# Editing a minibinder against a DUF493 protein

A tyrosine, with a binder loop gathered around it, is the landmark of this site on a DUF493 domain-containing protein from unclassified Bacteroidota. Every structure and every verdict on binding here comes from computation, not experiment.

Target sequence: MESKSLDYNNLLFHLVKDFSWPNEYMFKFIVPFDVSSLNELKALFHSKAKVSHRESKNGKYISLTALQIMENPDEVIEIYLKAEKIKDIIAL

Starting minibinder: QKPPYFSLDYNGEVEGEAEEFNHYSLTVEDKKKFKKALKFIKENGLELLRIEKLDKDMRVVAFKANENFDPVKMMKAVGDEDAELVGAPPLQ

This is the structural model for those sequences.
Amino acid sequence: MESKSLDYNNLLFHLVKDFSWPNEYMFKFIVPFDVSSLNELKALFHSKAKVSHRESKNGKYISLTALQIMENPDEVIEIYLKAEKIKDIIAL
Amino acid sequence: QKPPYFSLDYNGEVEGEAEEFNHYSLTVEDKKKFKKALKFIKENGLELLRIEKLDKDMRVVAFKANENFDPVKMMKAVGDEDAELVGAPPLQ
Repeated sequence: MESKSLDYNNLLFHLVKDFSWPNEYMFKFIVPFDVSSLNELKALFHSKAKVSHRESKNGKYISLTALQIMENPDEVIEIYLKAEKIKDIIAL
Repeated sequence: QKPPYFSLDYNGEVEGEAEEFNHYSLTVEDKKKFKKALKFIKENGLELLRIEKLDKDMRVVAFKANENFDPVKMMKAVGDEDAELVGAPPLQ
């Protein structure tokens, strides 16, 4: 398994510098169509988050969108770190 | 306060606030429409950063916009009914 980038320092820098917090953050992920992966994705978010998903046109992937109030930039990074553990995930 | 994201789909549905992001990703679900996206990027002087090939039809194209970038114009030129354009701080 090849390591994905762990270089969230640039993202963190921009989130701290350019935005104020708490703020609503939009997460978008693509995973292969798999109920287990979808459930792992949904579990990353608070029950109050606005979560939706759709199947890709060819039926091979799920695109998930989550809108969640984040208290600070570090919490955003924590979500991305947890998401990286999901097989074949792509963050947008 | 300014949310740290923007998204636009083919139908013109918007999440977040438009226009002030440098970094974008476009999800395209048709190989012919992907080629139209590359043509748009080239013709409008946008900087292609990365292409994620999910399969033969589905791609995510990351690019850096310039000050004249028009998200709606891009979506119309690409013409992929399943495409989605996301502007956000760079993940890396």

Each round edits the incumbent, the best design so far, and edits are carried forward only when they beat it. Edited residues belong to the binder, and the residues they touch belong to the target.

## Round 1: glutamate 29 to isoleucine, glutamine 92 to asparagine

Glu29 forms a salt bridge with Arg54 and hydrogen-bonds to the Lys57 backbone, while Gln92's backbone bonds to Asn10. What happens with isoleucine and asparagine in their places?

The modelled interface deteriorates sharply. Asn92 keeps its bond, but Ile29 only grazes Ser56 and Asn58. The lost charge pair is the likeliest cause.

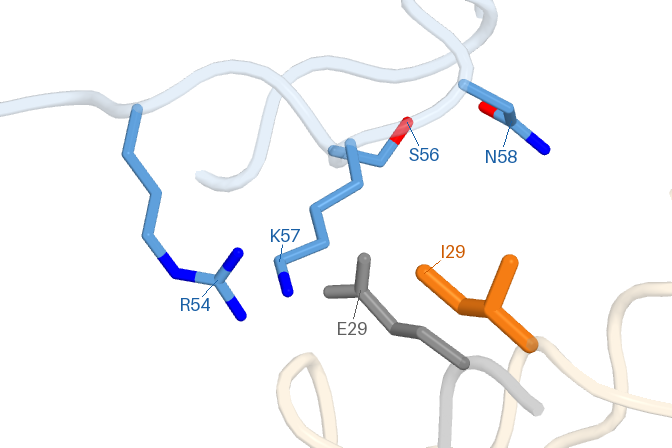
Glutamate 29 to isoleucine near target Arg54 and Lys57, with the old side chain gray, the new one orange and target residues blue. The close-ups each come from a single predicted structure, whose polar contacts are dashed; some don't hold up in repeat predictions, and the text doesn't count them.

## Round 2: leucine 54 to methionine, methionine 58 to arginine

Leu54 and Met58 share Ile30 and Tyr61, with Leu54 also reaching Ile90. How do methionine and arginine fare here?

They make the modelled interface deteriorate badly. Met54 loses Tyr61, Arg58 touches only that ring, and binder Glu29 loses its salt bridge. This largely nonpolar patch may accommodate a charge poorly.

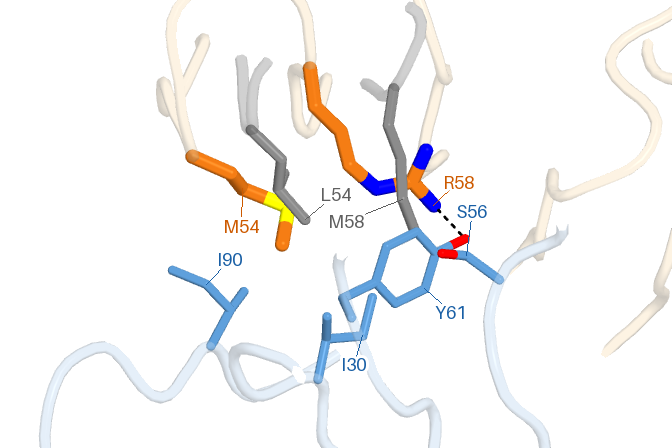
Leucine 54 to methionine and methionine 58 to arginine, beside target Ile30, Tyr61 and Ile90.

## Round 3: serine 7 to glutamate, leucine 54 to tryptophan

Ser7 rests against Met26, and Leu54 supplements its packing with a backbone hydrogen bond to Tyr61. What do an acid and a bulky ring change?

A large deterioration follows in the model, although Glu7 pairs with Lys28 and Trp54 reaches Pro32, Lys60 and Asp88. The Tyr61 bond disappears, as does binder Lys2's hold on Phe19 and Asn23, suggesting a disturbed fit.

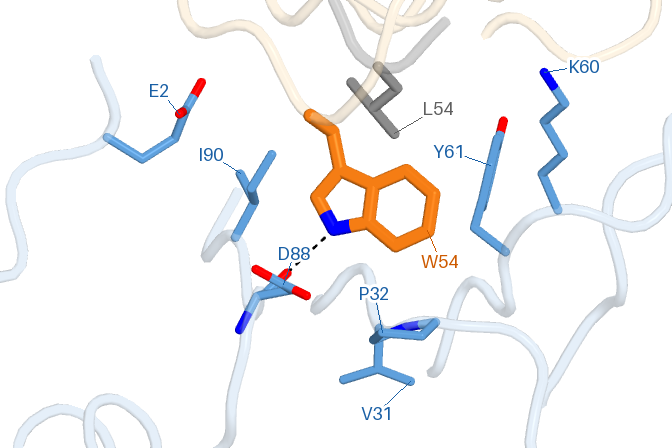
Leucine 54 to tryptophan, among target Pro32, Lys60, Tyr61, Asp88 and Ile90.

## Round 4: proline 4 to methionine, proline 90 to tyrosine

Pro4 lies against Phe19 and Tyr25, and Pro90 against His14. What comes of exchanging both for larger residues?

The modelled interface deteriorates steeply. Met4 adds Trp21 and Asn23, while Tyr90 moves to Asn10 and Leu11. Proline restricts the backbone, so looser loops may outweigh the new contacts.

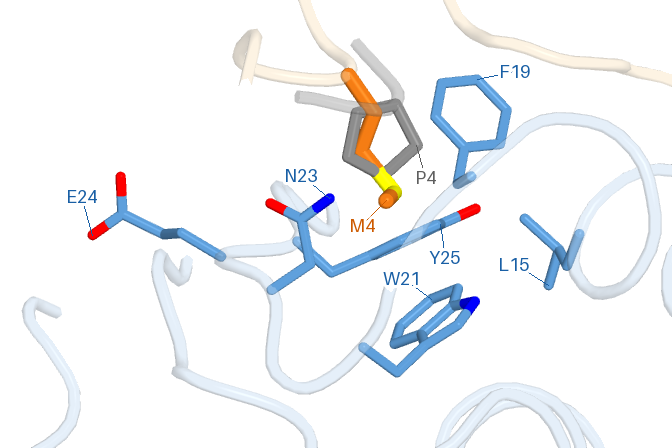
Proline 4 to methionine, near target Phe19, Trp21, Asn23 and Tyr25.

## Round 5: tyrosine 5 to phenylalanine, leucine 54 to alanine

Tyr5 hydrogen-bonds to Glu24 and touches Tyr25, Met26 and Leu67, while Leu54 spans Ile30, Tyr61 and Ile90. What does trimming both do?

The modelled interface deteriorates. Phe5, lacking the hydroxyl, loses Glu24, and Ala54 retains only Tyr61. Reduced nonpolar burial is a plausible cause, though neither edit is tested alone.

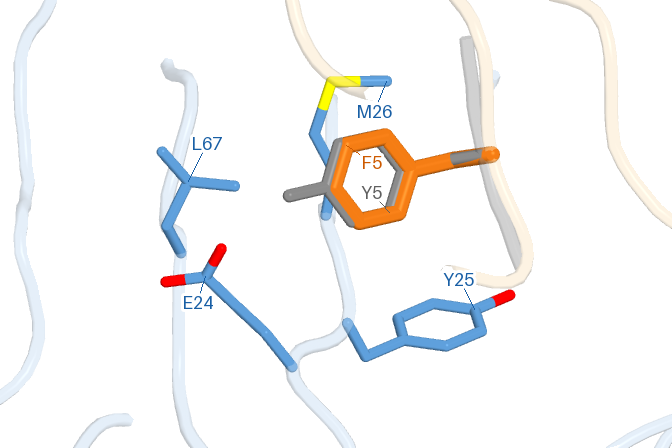
Tyrosine 5 to phenylalanine, beside target Glu24, Tyr25, Met26 and Leu67.

## Round 6: glutamate 15 to tryptophan, leucine 91 to tyrosine

Glu15 scarcely reaches Met26 and Leu67, whereas Leu91 nestles against Tyr80, Ala91 and Leu92. How do aromatic replacements compare?

The modelled deterioration is large. Trp15 settles on Met26, but Tyr91 leaves the leucine's partners for Leu6, perhaps because its ring fits poorly among them.

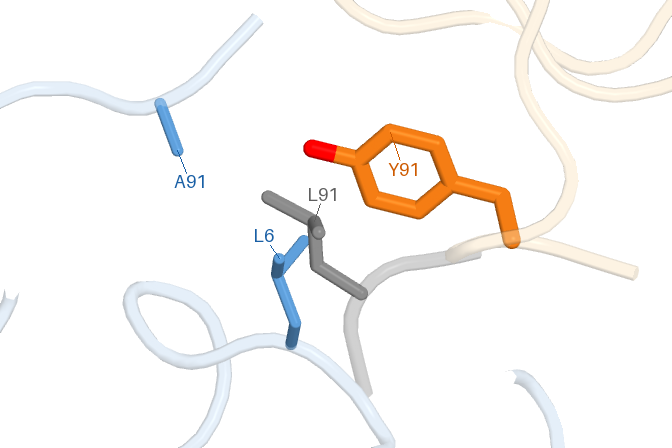
Leucine 91 to tyrosine near target Leu6 and Ala91, with the old binder laid onto the new pose.

## Round 7: phenylalanine 6 to lysine, aspartate 82 to leucine

Phe6 brushes Met26, while Asp82 touches Lys57 and bonds through its backbone to Arg54. What if position 6 gains a charge and position 82 loses one?

The modelled interface deteriorates severely, and the binder cannot be placed reliably. That leaves no trustworthy contacts to explain the result.

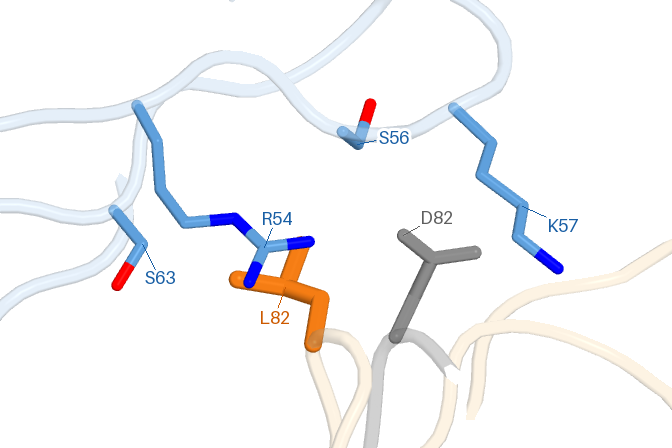
Aspartate 82 to leucine, with target Arg54 and Lys57.

## Round 8: glutamate 20 to asparagine, alanine 88 to proline

Neither Glu20 nor Ala88 touches the target consistently. Do asparagine and proline at these loop positions make a difference?

The modelled interface improves, and both edits enter the incumbent. Asn20 meets Phe19 and Pro88 meets Leu11, while binder Lys2 gains a bond to the Asp18 backbone. Binder Tyr5 loses its Glu24 bond, which therefore looks dispensable. Better packing along the target's helix and adjoining loop probably helps, though the credit cannot be divided.

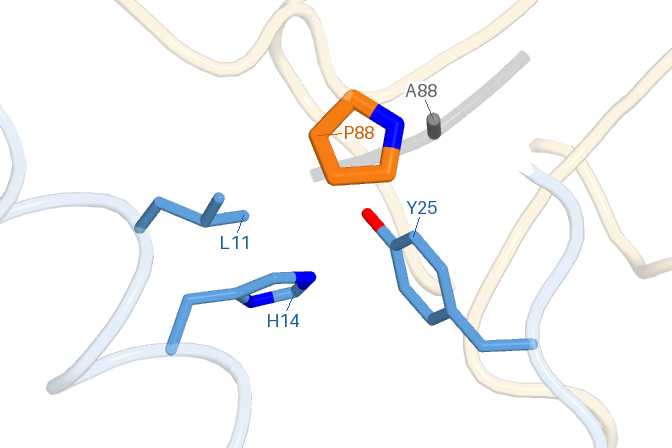
Alanine 88 to proline, near target Leu11, His14 and Tyr25.

## Round 9: asparagine 20 to leucine, proline 88 to serine

With Asn20 on Phe19 and Pro88 on Leu11, what do leucine and serine offer?

The result is a deterioration of the modelled interface. Leu20, although more hydrophobic, only skims Phe19, and Ser88 has no lasting partner. Loop shape may matter more here than hydrophobicity alone.

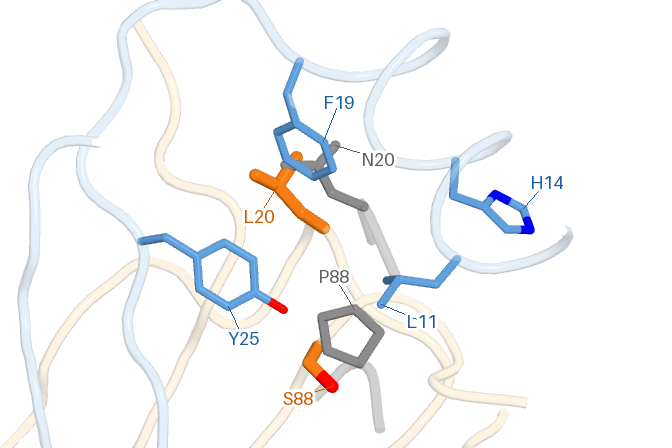
Proline 88 to serine and asparagine 20 to leucine, near target Leu11 and Phe19.

## Round 10: proline 4 to glycine, tyrosine 5 to arginine

Pro4 now contacts Phe19, Trp21, Asn23, Glu24 and Tyr25, while Tyr5 covers Tyr25, Met26 and Leu67. How does this stretch respond to glycine and arginine?

The modelled interface deteriorates markedly. Arg5 bonds to the backbones of Met26 and Leu92, but Gly4 hardly touches anything, and binder Gln1 loses Ser20. Flexible glycine probably unseats the binder's N-terminus.

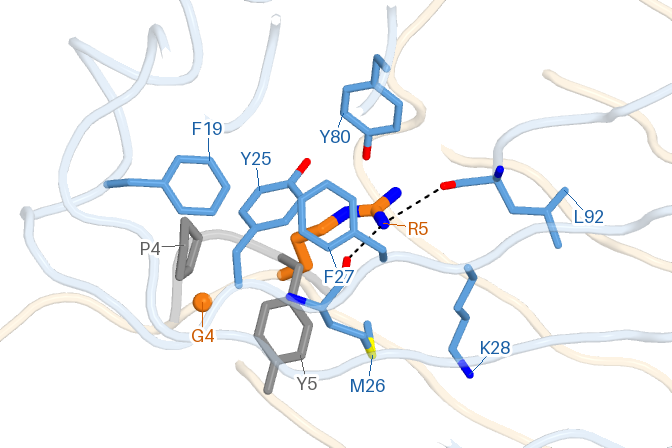
Tyrosine 5 to arginine and proline 4 to glycine, near target Phe19, Tyr25, Met26 and Leu92.

## Round 11: proline 4 to leucine, phenylalanine 6 to histidine

Pro4 sits among aromatic rings, and Phe6 lies at the edge of Met26. What follows when leucine and histidine replace them?

The modelled interface deteriorates greatly, and the binder shifts. Both new residues make only glancing contacts, and binder Gln1 loses its bonds to Ser20 and Pro22. As in round 4, a larger nonpolar side chain seems no substitute for proline's shape.

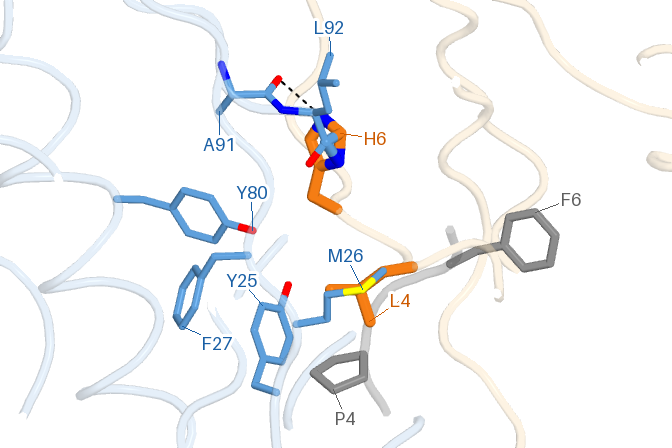
Proline 4 to leucine and phenylalanine 6 to histidine near target Tyr25 and Met26, with the old binder laid onto the new pose.

## Round 12: aspartate 55 to glutamate, arginine 59 to lysine

Asp55 hydrogen-bonds to Asn58 and leans on Tyr61, while Arg59 has no regular partner. Do edits that preserve charge matter?

They bring a large deterioration in the model. Glu55 loses both contacts and lies near Asp88, and binder Glu29 loses its salt bridge. Extra length and repulsion between acids may both contribute.

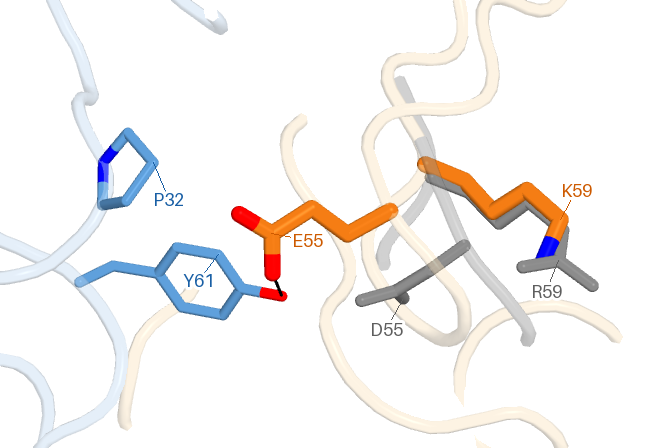
Aspartate 55 to glutamate and arginine 59 to lysine, with target Pro32 and Tyr61 and the old binder laid onto the new pose.

## Round 13: glutamine 1 to histidine, glutamate 84 to alanine

Gln1 hydrogen-bonds to Ser20 and the Pro22 backbone, and Glu84 forms salt bridges with Lys28 and Arg54. Where do histidine and alanine leave the design?

Its modelled interface deteriorates heavily. His1 merely brushes Asn23, and Ala84 loses touch with the target. Either set of lost polar contacts could be responsible.

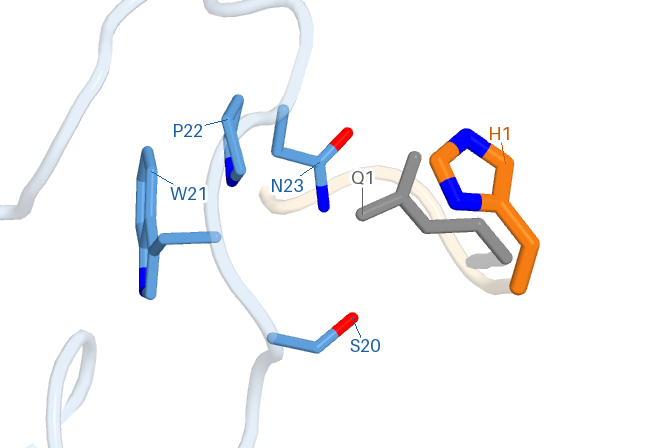
Glutamine 1 to histidine, beside target Ser20, Pro22 and Asn23.

## Round 14: glutamine 1 to valine, leucine 54 to asparagine

Gln1 bonds to the Ser20 loop, and Leu54 covers Ile30, Tyr61 and Ile90. What if the first turns nonpolar and the second polar?

The modelled interface deteriorates substantially. Val1 loses the hydrogen bonds, and Asn54 trades Ile30 and Tyr61 for Asp88. Each replacement appears mismatched to the old partners.

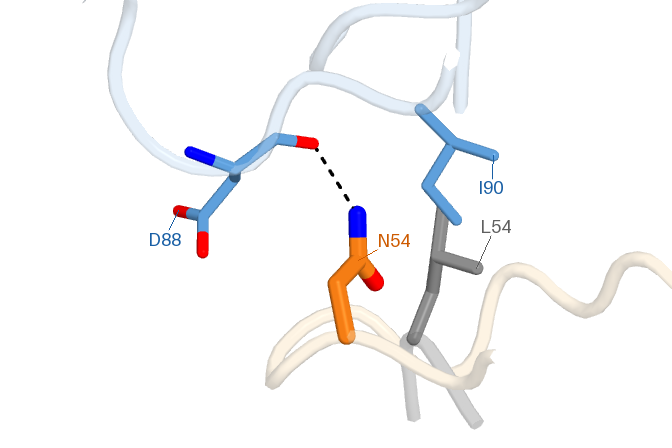
Leucine 54 to asparagine near target Asp88 and Ile90, with the old binder laid onto the new pose.

## Round 15: phenylalanine 21 to tyrosine, proline 90 to arginine

Phe21 touches His14 and Phe19, while Pro90 now sits against Tyr8, Tyr80, Ala91 and Leu92. What do an added hydroxyl and a long cation do?

A steep deterioration of the modelled interface results. Tyr21 loses His14, and Arg90 keeps only Tyr8 and Ala91. More polar residues may pack less snugly on these surfaces.

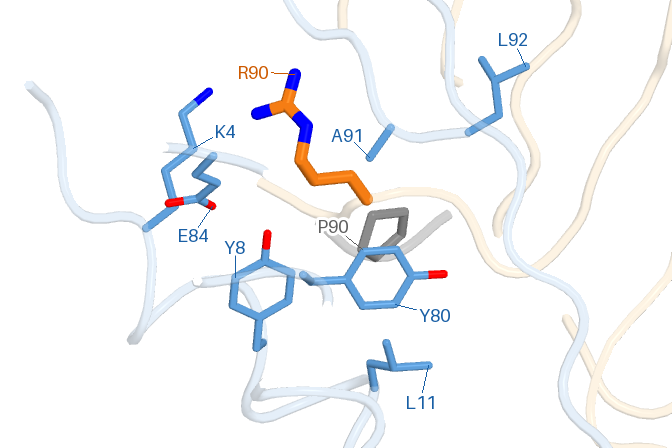
Proline 90 to arginine, among target Tyr8, Tyr80, Ala91 and Leu92.

## Round 16: aspartate 82 to glutamate, glycine 87 to alanine

Asp82 holds Arg54 through a backbone hydrogen bond, and Gly87 makes no stable contact. What does one more carbon on each change?

The modelled interface improves, making this the incumbent. Glu82 keeps the bond, adds a salt bridge to Arg54 and touches Lys57. Longer reach is the likely reason, though Ala87, still without a partner, could help by stiffening its strand.

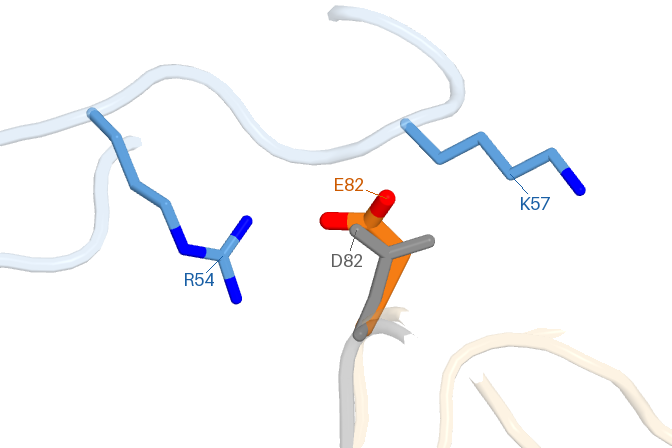
Aspartate 82 to glutamate, beside target Arg54 and Lys57.

## Round 17: glutamate 29 to aspartate, valine 60 to isoleucine

Glu29 engages Arg54, Ser56 and the Lys57 backbone, while Val60 touches Leu92. How do a shorter acid and a larger branched residue fare?

With them, the modelled interface deteriorates. Ile60 adds Ile90, but Asp29 holds none of the old partners, apparently because it cannot reach them.

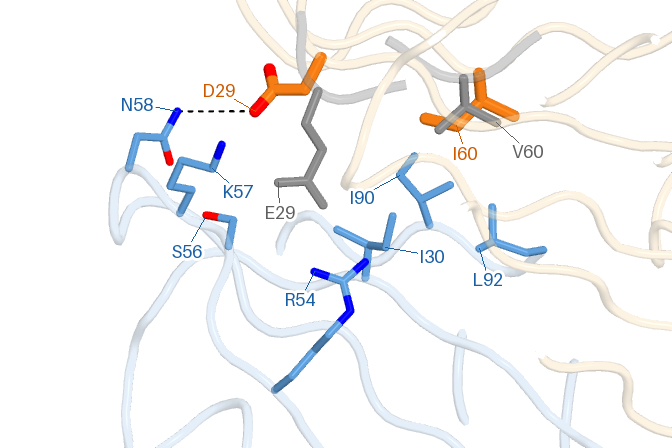
Valine 60 to isoleucine and glutamate 29 to aspartate, with target Arg54, Lys57, Ile90 and Leu92.

## Round 18: glutamine 1 to methionine, glutamate 29 to lysine

Gln1 bonds to Ser20 and Pro22, and Glu29 pairs with Arg54. What happens when the amide goes and the charge reverses?

The modelled interface deteriorates sharply. Met1 keeps only its contact with Asn23, and Lys29 just grazes Ser56. Lost hydrogen bonds and repulsion from Arg54 and Lys57 are plausible causes.

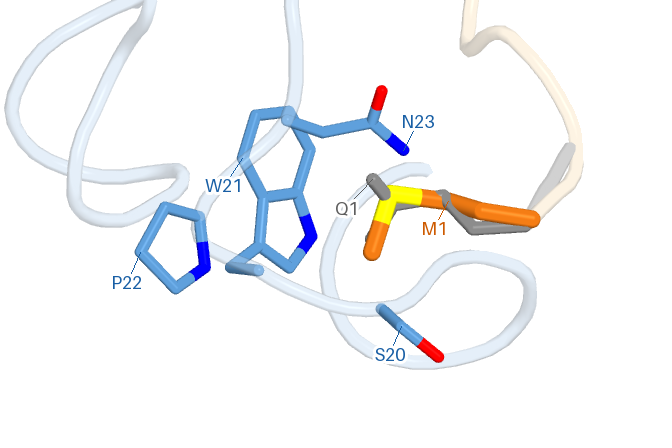
Glutamine 1 to methionine, beside target Ser20, Pro22 and Asn23.

## The resulting design

The best design is that of round 16, carrying Asn20, Glu82, Ala87 and Pro88. Its modelled interface is greatly improved over the start and is predicted with confidence.

Final sequence: QKPPYFSLDYNGEVEGEAENFNHYSLTVEDKKKFKKALKFIKENGLELLRIEKLDKDMRVVAFKANENFDPVKMMKAVGDEEAELVAPPPLQ

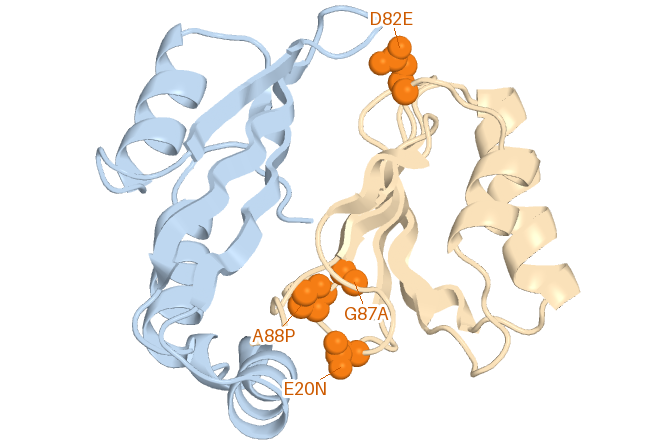
The whole final complex, with the target pale blue, the binder pale orange and side chains that differ from the start as orange spheres.

## What this target wants

The predictions favor acids with the proper reach: binder glutamates at 29, 82 and 84 facing target Arg54, Lys28 and Lys57, but the shorter aspartate at 55 beside target Asn58.

They also favor close nonpolar packing. Binder Leu54 and Met58 cover target Ile30 and Tyr61, while binder prolines at 4, 88 and 90 meet the target surfaces around Phe19, Leu11 and Tyr80, respectively. Binder Tyr5 and Phe21 add aromatic contacts, and amides suit position 1, which bonds to the target's Ser20 loop, and position 20, beside target Phe19.

Because the edits come in pairs, advice on single positions remains an inference. Still, the models argue against shortening or reversing the acid at 29, removing the amide at 1, replacing those prolines, or changing the size or polarity of binder Leu54, even when new contacts appear in exchange.